The starting design was a 91-residue helical minibinder set against the transcriptional regulator MraZ from a Berkelbacteria bacterium.

Target sequence: MFVGEYTHTIDPKGRLAVPYRMRAELADGAIVTRGMDGCLALYTKTEWAALASRVANLPLSDAKARRFARFFLAGAAEVEFDKQGRILIPAPLRSYAELGATIIVAGVYNRIELWSAARWAASTKDVKPEEDLEGLAI

Starting binder: GLLSELERLARRAQRMLEEAEEEDEEEEDEDGEDGRMRRFIRRLERQLRRALRRAMELMEDGGEASRQIAMIMLEMILLQLAFLRRLRRQQ

A model of the two together, with the target as the first chain:
């Protein structure tokens, strides 16, 4: 399980040093994909397989299910640690989350979330219900 | 059926968030590591409250796909709420 909030840097090529305490559970590789609120989500392979299976079994005759499955599955990328304990975040995902050089790494039990500092600050403020609905583009 | 199960899970998540809010009102902000962890927990609780609202809106959409997506979301919300409760007890 993953716990805590860390401020880290991502280099110009998109490499992120994963917090040392989180590396053991990701040693066999990890999957990074889009998160619901404009962040990225990083999963162990085991957690990814379970969640991806559920998403893939949605009733794909329904357009909403197809959009959700594309959002979640099609953008996913397998990443592995390099010799320096870094993973490469693909450019399309970095663009989706608007990741700058400084990012927030948040362990939220079954996954790691990667946030721009600006989006992290905004995501934790009290917001009006209308603003809460804008992120739900299914 | 699926809708009544979704409603039960949503009510459970609502109750857990209400209990967490009452506990947060009784706690004072502190400096240092303990205060940082409590602020992290409160941030996650606010995100989960927003996620719960989204899941409930999907439940009311009425379509089978929307309800199955809401089930996935509610299960993740409940897992994280249980995790946050455990973290709070360790404080």
């Amino acid at each position: 399980m993953f716990v805590g909030e860390y401020t880290h840097t991502i280099d110009p090529k998109g490499r992120l040093a994963v917090p040392y305490r989180m590396r053991a559970e990701l040693a066999d590789g990890a999957i990074v994909t889009r998160g619901m609120d404009g962040c990225l989500a990083l999963y162990t392979k085991t957690e990814w397989a379970a969640l991806a299976s559920r998403v893939a079994n949605l009733p794909l005759s329904d357009a909403k299910a197809r959009r959700f499955a594309r959002f979640f599955l099609a953008g996913a990328a397998e990443v592995e640690f390099d010799k320096q304990g870094r993973i490469l975040i693909p450019a399309p995902l970095r663009s989706y989350a608007e990741l700058g050089a400084t990012i927030i790494v948040a362990g939220v039990y079954n996954r790691i979330e990667l946030w721009s500092a600006a989006r992290w600050a905004a995501s934790t403020k009290d917001v009006k219900p209308e603003e809460d609905l804008e992120g739900l583009a299914i | 059926g699926l809708l009544s199960e979704l409603e039960r899970l949503a009510r459970r998540a609502q109750r857990m968030l209400e209990e967490a809010e009452e506990e947060d009102e009784e706690e004072e902000d502190e400096d240092g590591e303990d205060g940082r962890m409590r602020r992290f927990i409160r941030r996650l609780e606010r995100q989960l409250r927003r996620a719960l609202r989204r899941a409930m809106e999907l439940m009311e959409d009425g379509g089978e796909a929307s309800r199955q997506i809401a089930m996935i979301m509610l299960e993740m919300i409940l897992l994280q709420l249980a995790f946050l409760r455990r973290l709070r007890r360790q404080q």

All structures and binding effects described here were computed, not measured.

The binder met MraZ with its second and third helices. On helix 2, Phe40 and Leu44 lay against target Gly4, Glu5, Val108 and Trp120, and a run of arginines reached target Asp37 and Asp132. On helix 3, Ile69 rested on target Leu58 and Phe68, and Phe83 covered target Val3, Val108 and Tyr109. Binder Asp61 and Glu75 formed salt bridges with target Lys64 and Arg54, respectively. Each new design was built on the best one so far, called the baseline, and compared with it.

## Design 1: Two branched side chains

When introduced into this binder, Leu44→Ile and Leu87→Val had no clear effect on predicted binding. Position 44 still touched target Val108, position 87 on helix 3 still touched target Val3, and binder Met37 now reached Val3 as well. The replacements were hydrophobic too, and apparently did much the same job. The starting design remained the baseline.

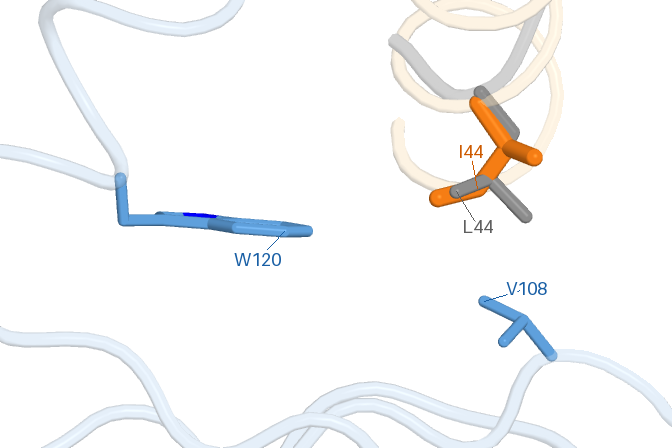
Leu44→Ile beside target Val108 and Trp120, with the old side chain in gray, the new one in orange and target residues in blue. Throughout, dashed lines are the polar contacts of just the one model drawn; only those that persist from model to model count as bonds in the text.

## Design 2: An acid on helix 3

Predicted affinity following Leu79→Asp turned out about the same. The aspartate lay against target Tyr109 as the leucine had, while binder Arg50 lost its salt bridge to target Asp37. Tolerance of a charge suggests that position 79 did not depend on hydrophobic burial. The change was not kept.

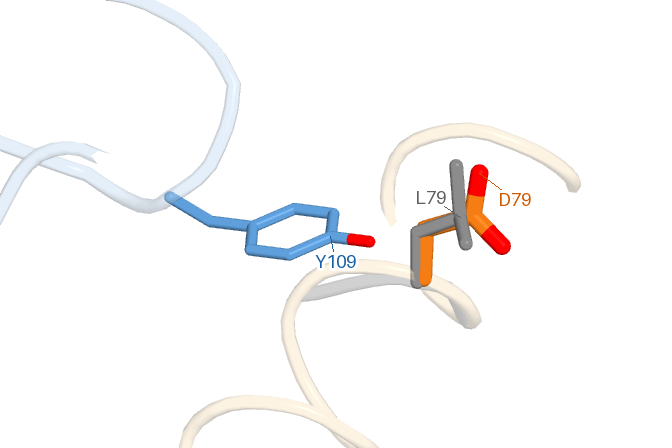
Leu79→Asp next to target Tyr109.

## Design 3: Swaps within chemical families

I'd call Leu44→Phe, Arg54→Lys and Glu75→Asp a losing combination for predicted binding. Phe44 still met target Val108, and Asp75 still paired with the target's Arg54. Binder Lys54 kept the salt bridge to target Asp37 but gave up the arginine's contacts with target Gly135 and Leu136, and binder Arg50 lost its own bridge to Asp37. Shorter charged side chains or the bulkier ring could have been responsible. All three were dropped.

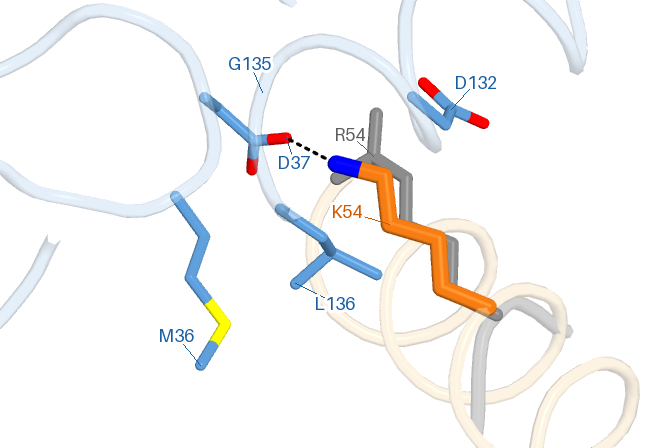
Binder Arg54→Lys with target Asp37, Gly135 and Leu136.

## Design 4: Isoleucine at position 47

Edited by Gln47→Ile, the binder was predicted to hold the target more strongly. The glutamine, on helix 2, had made a hydrogen bond to target Ser123. Isoleucine instead nestled against both that serine and target Trp115. A nonpolar side chain probably suited the tryptophan ring better, and the gain came even though binder Arg50 lost its bridge to target Asp37. This became the baseline.

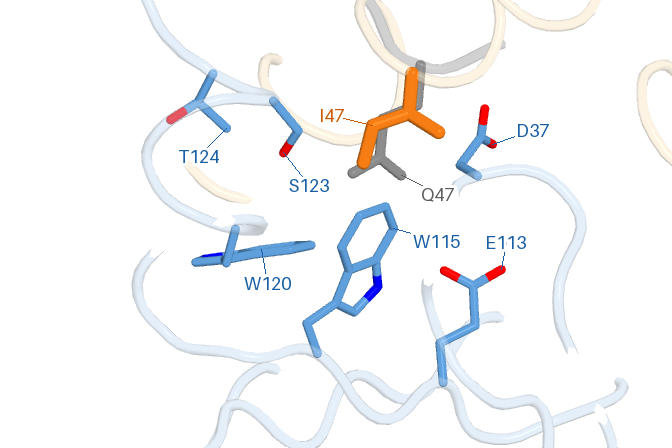
Gln47→Ile among target Trp115, Trp120, Ser123 and Thr124.

## Design 5: Valine at position 69

Introducing Ile69→Val impaired modelled binding. Valine still reached target Leu58 and Phe68, but nearby binder Ser66 lost its hydrogen bond to target Lys64. With one carbon fewer, valine may have filled this hydrophobic patch less snugly. Ile69 stayed.

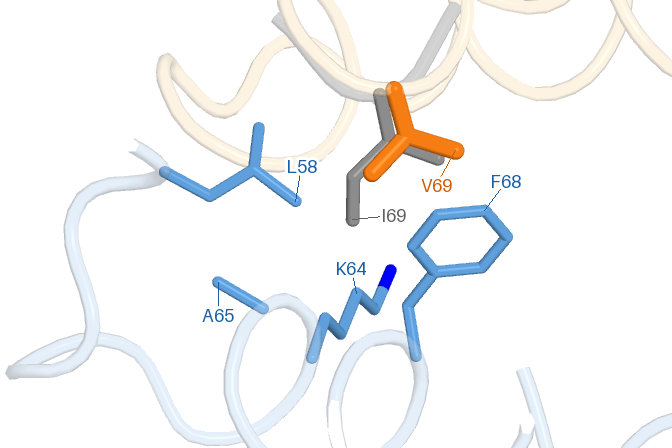
Ile69→Val with target Leu58, Lys64 and Phe68.

## Design 6: Three smaller residues

Computed affinity after Arg50→Pro, Ala65→Gly and Ile72→Val was essentially unchanged. Arg50 only grazed the target in this baseline, so proline had little contact to lose. On helix 3, Gly65 traded packing against target Pro59 and Asp62 for a backbone hydrogen bond to Asp62. Ile72 had leaned on target Arg54 and Leu58, whereas valine merely brushed Leu51 and Arg54. Thinner packing and two residues that tend to destabilize helices might have been expected to hurt, and the contacts don't fully explain why they didn't. None was carried forward.

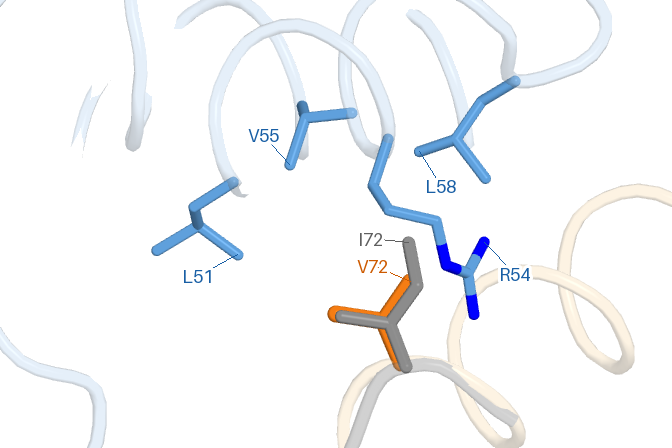
Ile72→Val near target Leu51, Arg54, Val55 and Leu58.

## Design 7: Position 44 alone

I'd call Leu44→Ile neutral for predicted binding. Both isomers sat against target Val108 and Trp120, suggesting that this spot cared little where the side chain branched. The baseline kept its leucine.

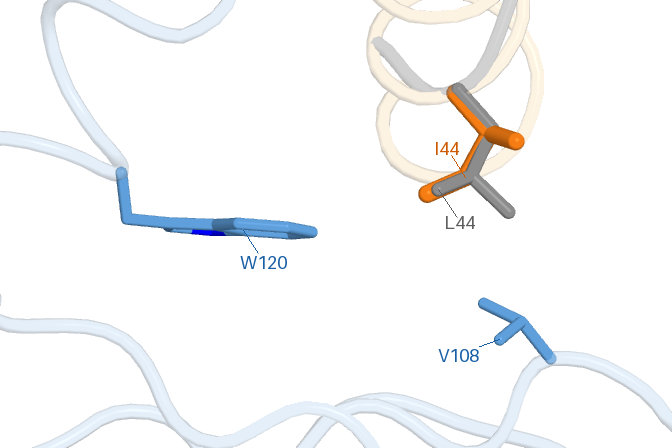
Leu44→Ile alongside target Val108 and Trp120.

## Design 8: A tyrosine and a proline

With Phe40→Tyr and Leu79→Pro, the binder was expected to bind more strongly. Tyr40 stayed against target Gly4 and Glu5, gave up contacts with Ala106 and Trp120, and formed hydrogen bonds to the target backbone at Gly4 and Gly107. Pro79 kept touching target Tyr109 but no longer reached Asn110. Binder Arg43 also gained hydrogen bonds to target Ser123 and the backbone of Ala121.

Tyrosine's hydroxyl lets a ring anchor itself to polar backbone atoms, which is an appealing explanation, but neither change was tested alone. Both entered the baseline.

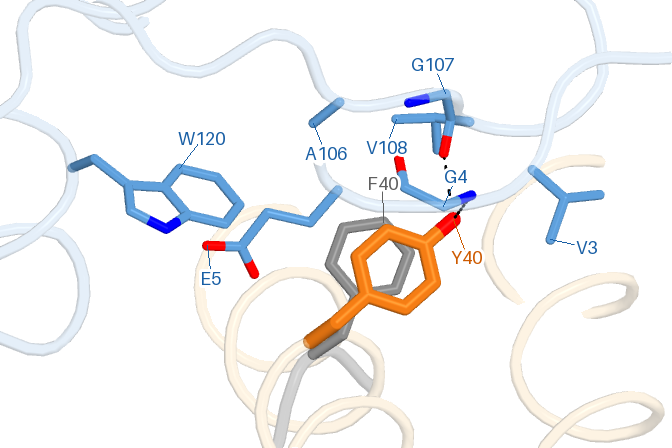
Phe40→Tyr surrounded by target Gly4, Glu5, Gly107 and Trp120.

## Design 9: Methionine at position 83

When introduced into this baseline, Phe83→Met severely impaired predicted binding. The ring had spanned target Met1, Val3 and Tyr109, and methionine let go of Val3. The losses spread further: binder Arg43 and Gln80 lost hydrogen bonds to the target backbone at Ala121 and Val108, and binder Met76 left target Leu51. A flexible chain in place of a flat ring may have loosened the wider interface in this design. Phe83 was retained.

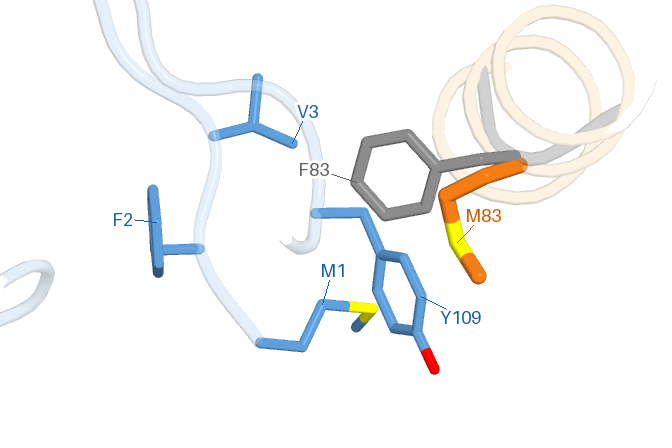
Phe83→Met with target Met1, Phe2, Val3 and Tyr109.

## Design 10: Moving positive charges

Modelled affinity following Leu9→Lys, Arg43→Asn and Ala51→Arg turned out higher. Position 9, on helix 1, had no lasting target contact before or after. Asn43 stayed against target Trp120 and Thr124, exchanging the arginine's hydrogen bonds to Trp120, Ala121 and Ser123 for one to target Glu5.

Further along helix 2, Ala51 had not engaged the target. Arginine there reached target Met36 and formed salt bridges with Asp37 and Glu113. Pairing with two acids plausibly outweighed the like charge of nearby target Arg111, although this change was not isolated. All three joined the baseline.

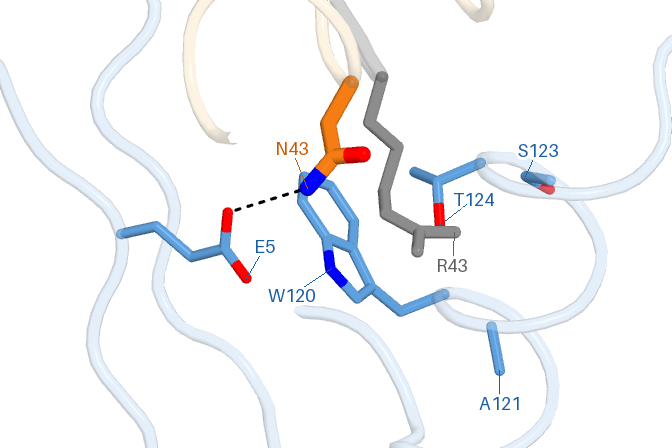
Arg43→Asn near target Glu5, Trp120 and Thr124.

## Design 11: Neighbors on helix 2

I'd call Asn43→Arg with Leu44→Val a draw for computed binding. The restored arginine made hydrogen bonds to target Ser123 and the Trp120 backbone in place of Glu5, while the smaller Val44 held on to target Val108 but lost Trp120. Unless the two effects cancelled, Asn43 was not essential, which points indirectly to Arg51 as the source of the previous gain. The baseline stood.

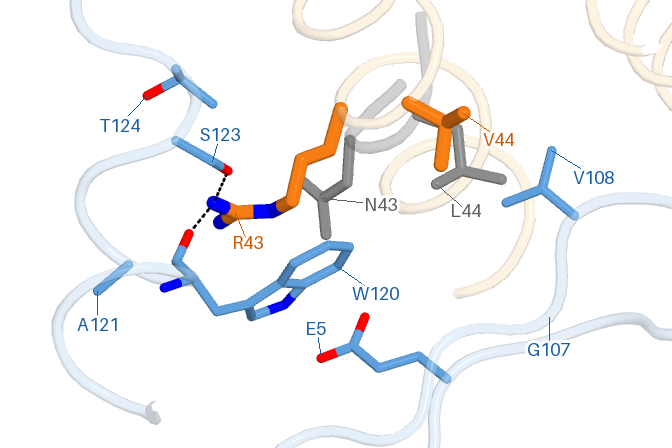
Asn43→Arg and Leu44→Val with target Glu5, Val108, Trp120 and Ser123.

## Design 12: Two tyrosines and a glutamine

Edited by Arg36→Gln, Phe83→Tyr and Leu87→Tyr, the binder was predicted to bind less strongly. Position 36, on helix 2, stayed off the interface. Tyr83 kept target Met1 and Tyr109 but lost Val3, which Tyr87 now covered more fully than leucine had. Binder Asn43 also parted from target Glu5 and Trp120. The extra hydroxyl at 83 or the bulk at 87 may have shifted how the helices sat. The changes were discarded.

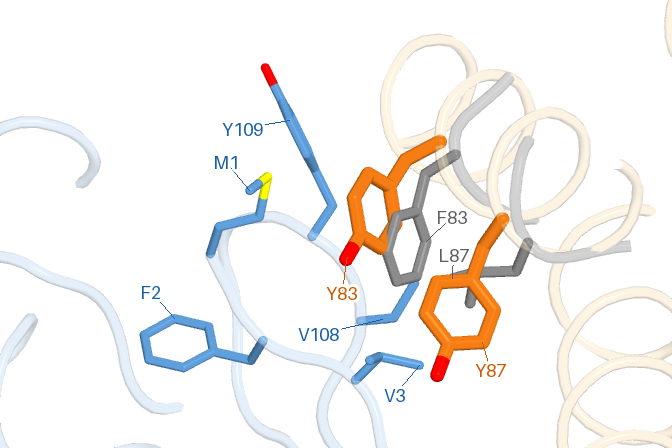
Phe83→Tyr and Leu87→Tyr beside target Met1, Val3 and Tyr109.

## Design 13: Positions 38 and 83

Introduced together, Arg38→Leu and Phe83→Met had little effect on predicted binding. Neither residue at 38, on helix 2, made lasting contact. Met83 again kept target Met1 and Tyr109 while losing Val3, and binder Gln80 lost its hydrogen bond to target Asn110. Yet the large penalty of Design 9 did not recur. Perhaps the contacts acquired in Design 10 made the interface less reliant on the ring. Neither change was adopted.

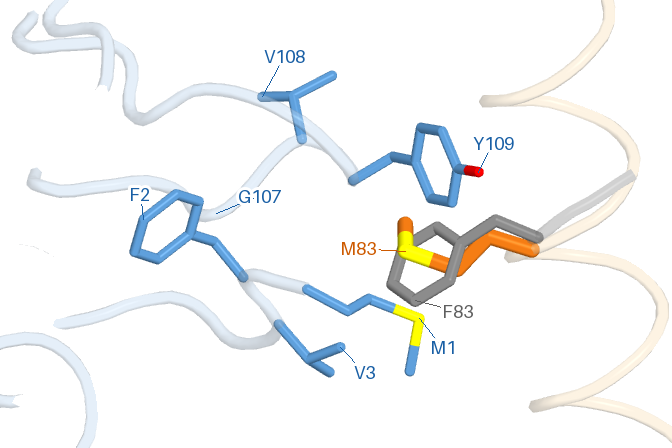
Phe83→Met among target Met1, Val3, Val108 and Tyr109.

## Design 14: Positions 26 and 83

Expected affinity following Glu26→Ala and Phe83→Met came out about level. Position 26, on helix 1, stayed clear of the target. Met83 again lacked the contact with target Val3, and binder Tyr40 and Gln80 lost hydrogen bonds to target Gly4 and Asn110. Seeing methionine tolerated with a different companion change suggests that the tolerance came from the baseline itself, which was left as it was.

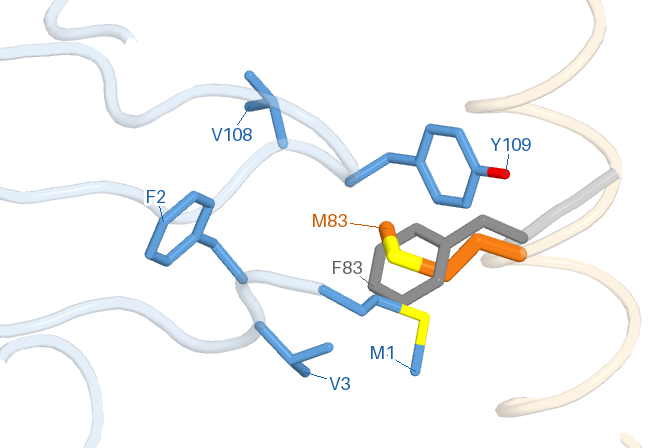
Phe83→Met shown with target Met1, Phe2, Val3, Val108 and Tyr109.

## Design 15: Two arginines and a ring

I'd call Arg50→Ile, Arg53→Gln and Phe83→Asn a loss for modelled binding. The two helix 2 arginines had only skimmed the target; Ile50 still brushed target Ser123, and Gln53 had no stable partner. Asn83 kept only target Tyr109, losing both Met1 and Val3, and binder Leu44 came away from target Val108. A short polar amide probably covered this nonpolar patch less well than phenylalanine or methionine, though removing two positive charges may also have mattered. Nothing was kept.

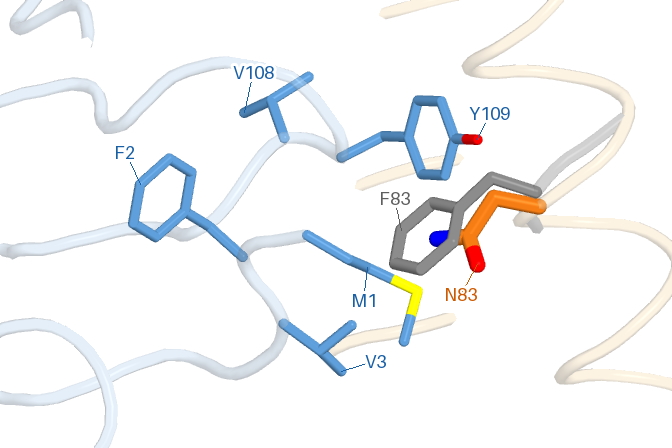
Phe83→Asn near target Met1, Val3 and Tyr109.

## Design 16: Two tyrosines and a glutamate

With Arg54→Tyr, Met76→Glu and Gln80→Tyr, the binder was computed to bind less strongly. Binder position 54 went from grazing target Met36 and Asp37 to resting on Met36. On helix 3, Glu76 formed a salt bridge with target Arg111, which methionine had hardly reached. Tyr80 lay against target Val108 and Tyr109 but gave up the glutamine's hydrogen bond to Asn110. These contacts look mostly favorable and don't explain the result; the cost of partly burying a charge is one possibility. The baseline was unchanged.

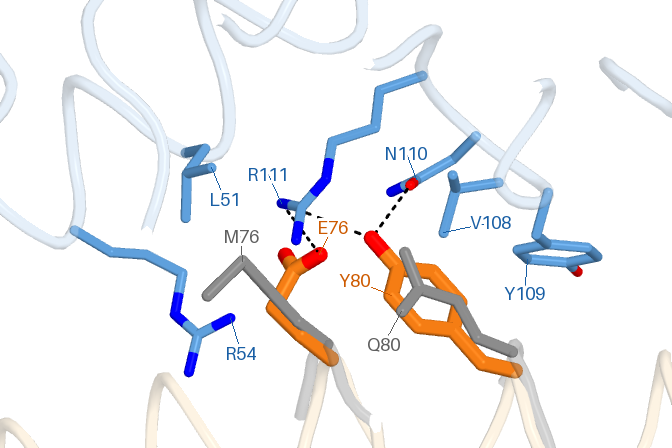
Gln80→Tyr and Met76→Glu with target Val108, Tyr109, Asn110 and Arg111.

## Design 17: A loop and helix 3

When introduced into the binder, Glu27→Arg and Met71→Asn made no real difference to predicted binding. Position 27 sat in a loop without a target partner, and position 71 only glanced off target Arg54 with either side chain. Both were probably too peripheral to matter, and neither was kept.

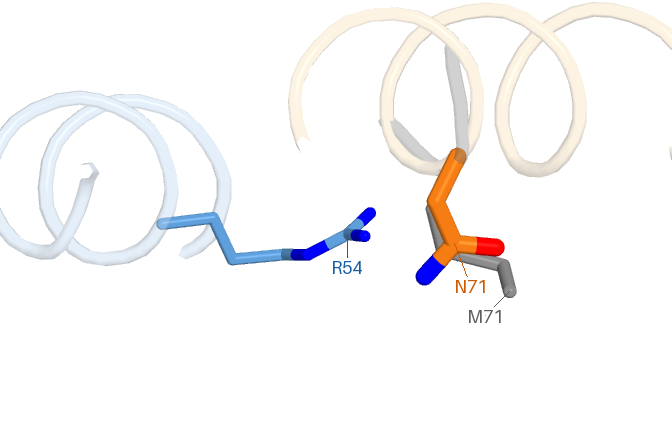
Met71→Asn next to target Arg54.

## What MraZ wants from a binder

The best overall was Design 10, with far better predicted binding than the start and a confidently modelled interface. It carried Leu9→Lys, Phe40→Tyr, Arg43→Asn, Gln47→Ile, Ala51→Arg and Leu79→Pro.

Final binder: GLLSELERKARRAQRMLEEAEEEDEEEEDEDGEDGRMRRYIRNLERILRRRLRRAMELMEDGGEASRQIAMIMLEMILPQLAFLRRLRRQQ

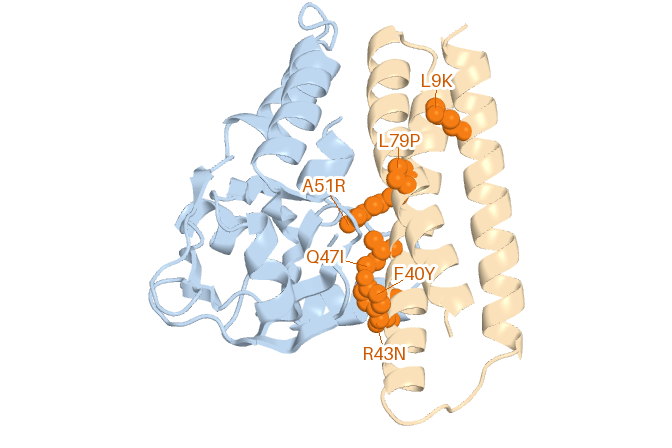
The final complex, with the target in pale blue, the binder in pale orange and side chains that differ from the start as orange spheres.

On binder helix 2, the predictions favored a hydrophobic isoleucine at 47 against target Trp115, the only gain traced to a single change. They also favored designs with tyrosine at 40, bonding to the target backbone at Gly4 and Gly107, and arginine at 51, pairing with target Asp37 and Glu113, though each arrived with other changes. Position 44 accepted several aliphatic side chains against target Val108, and 43 appeared to take asparagine or arginine.

On helix 3, they favored isoleucine at 69 against target Leu58 and Phe68, and phenylalanine at 83 across target Met1, Val3 and Tyr109. The best design also kept Asp61 and Glu75 opposite target Lys64 and Arg54, while binder position 79 was permissive.

The predictions argued against shortening Ile69 and against relying on methionine at 83, which was tolerated only on the later baseline. More tentatively, since these came in groups, they disfavored tyrosine or asparagine at 83 and the combinations that replaced binder Arg54, even one that added a salt bridge.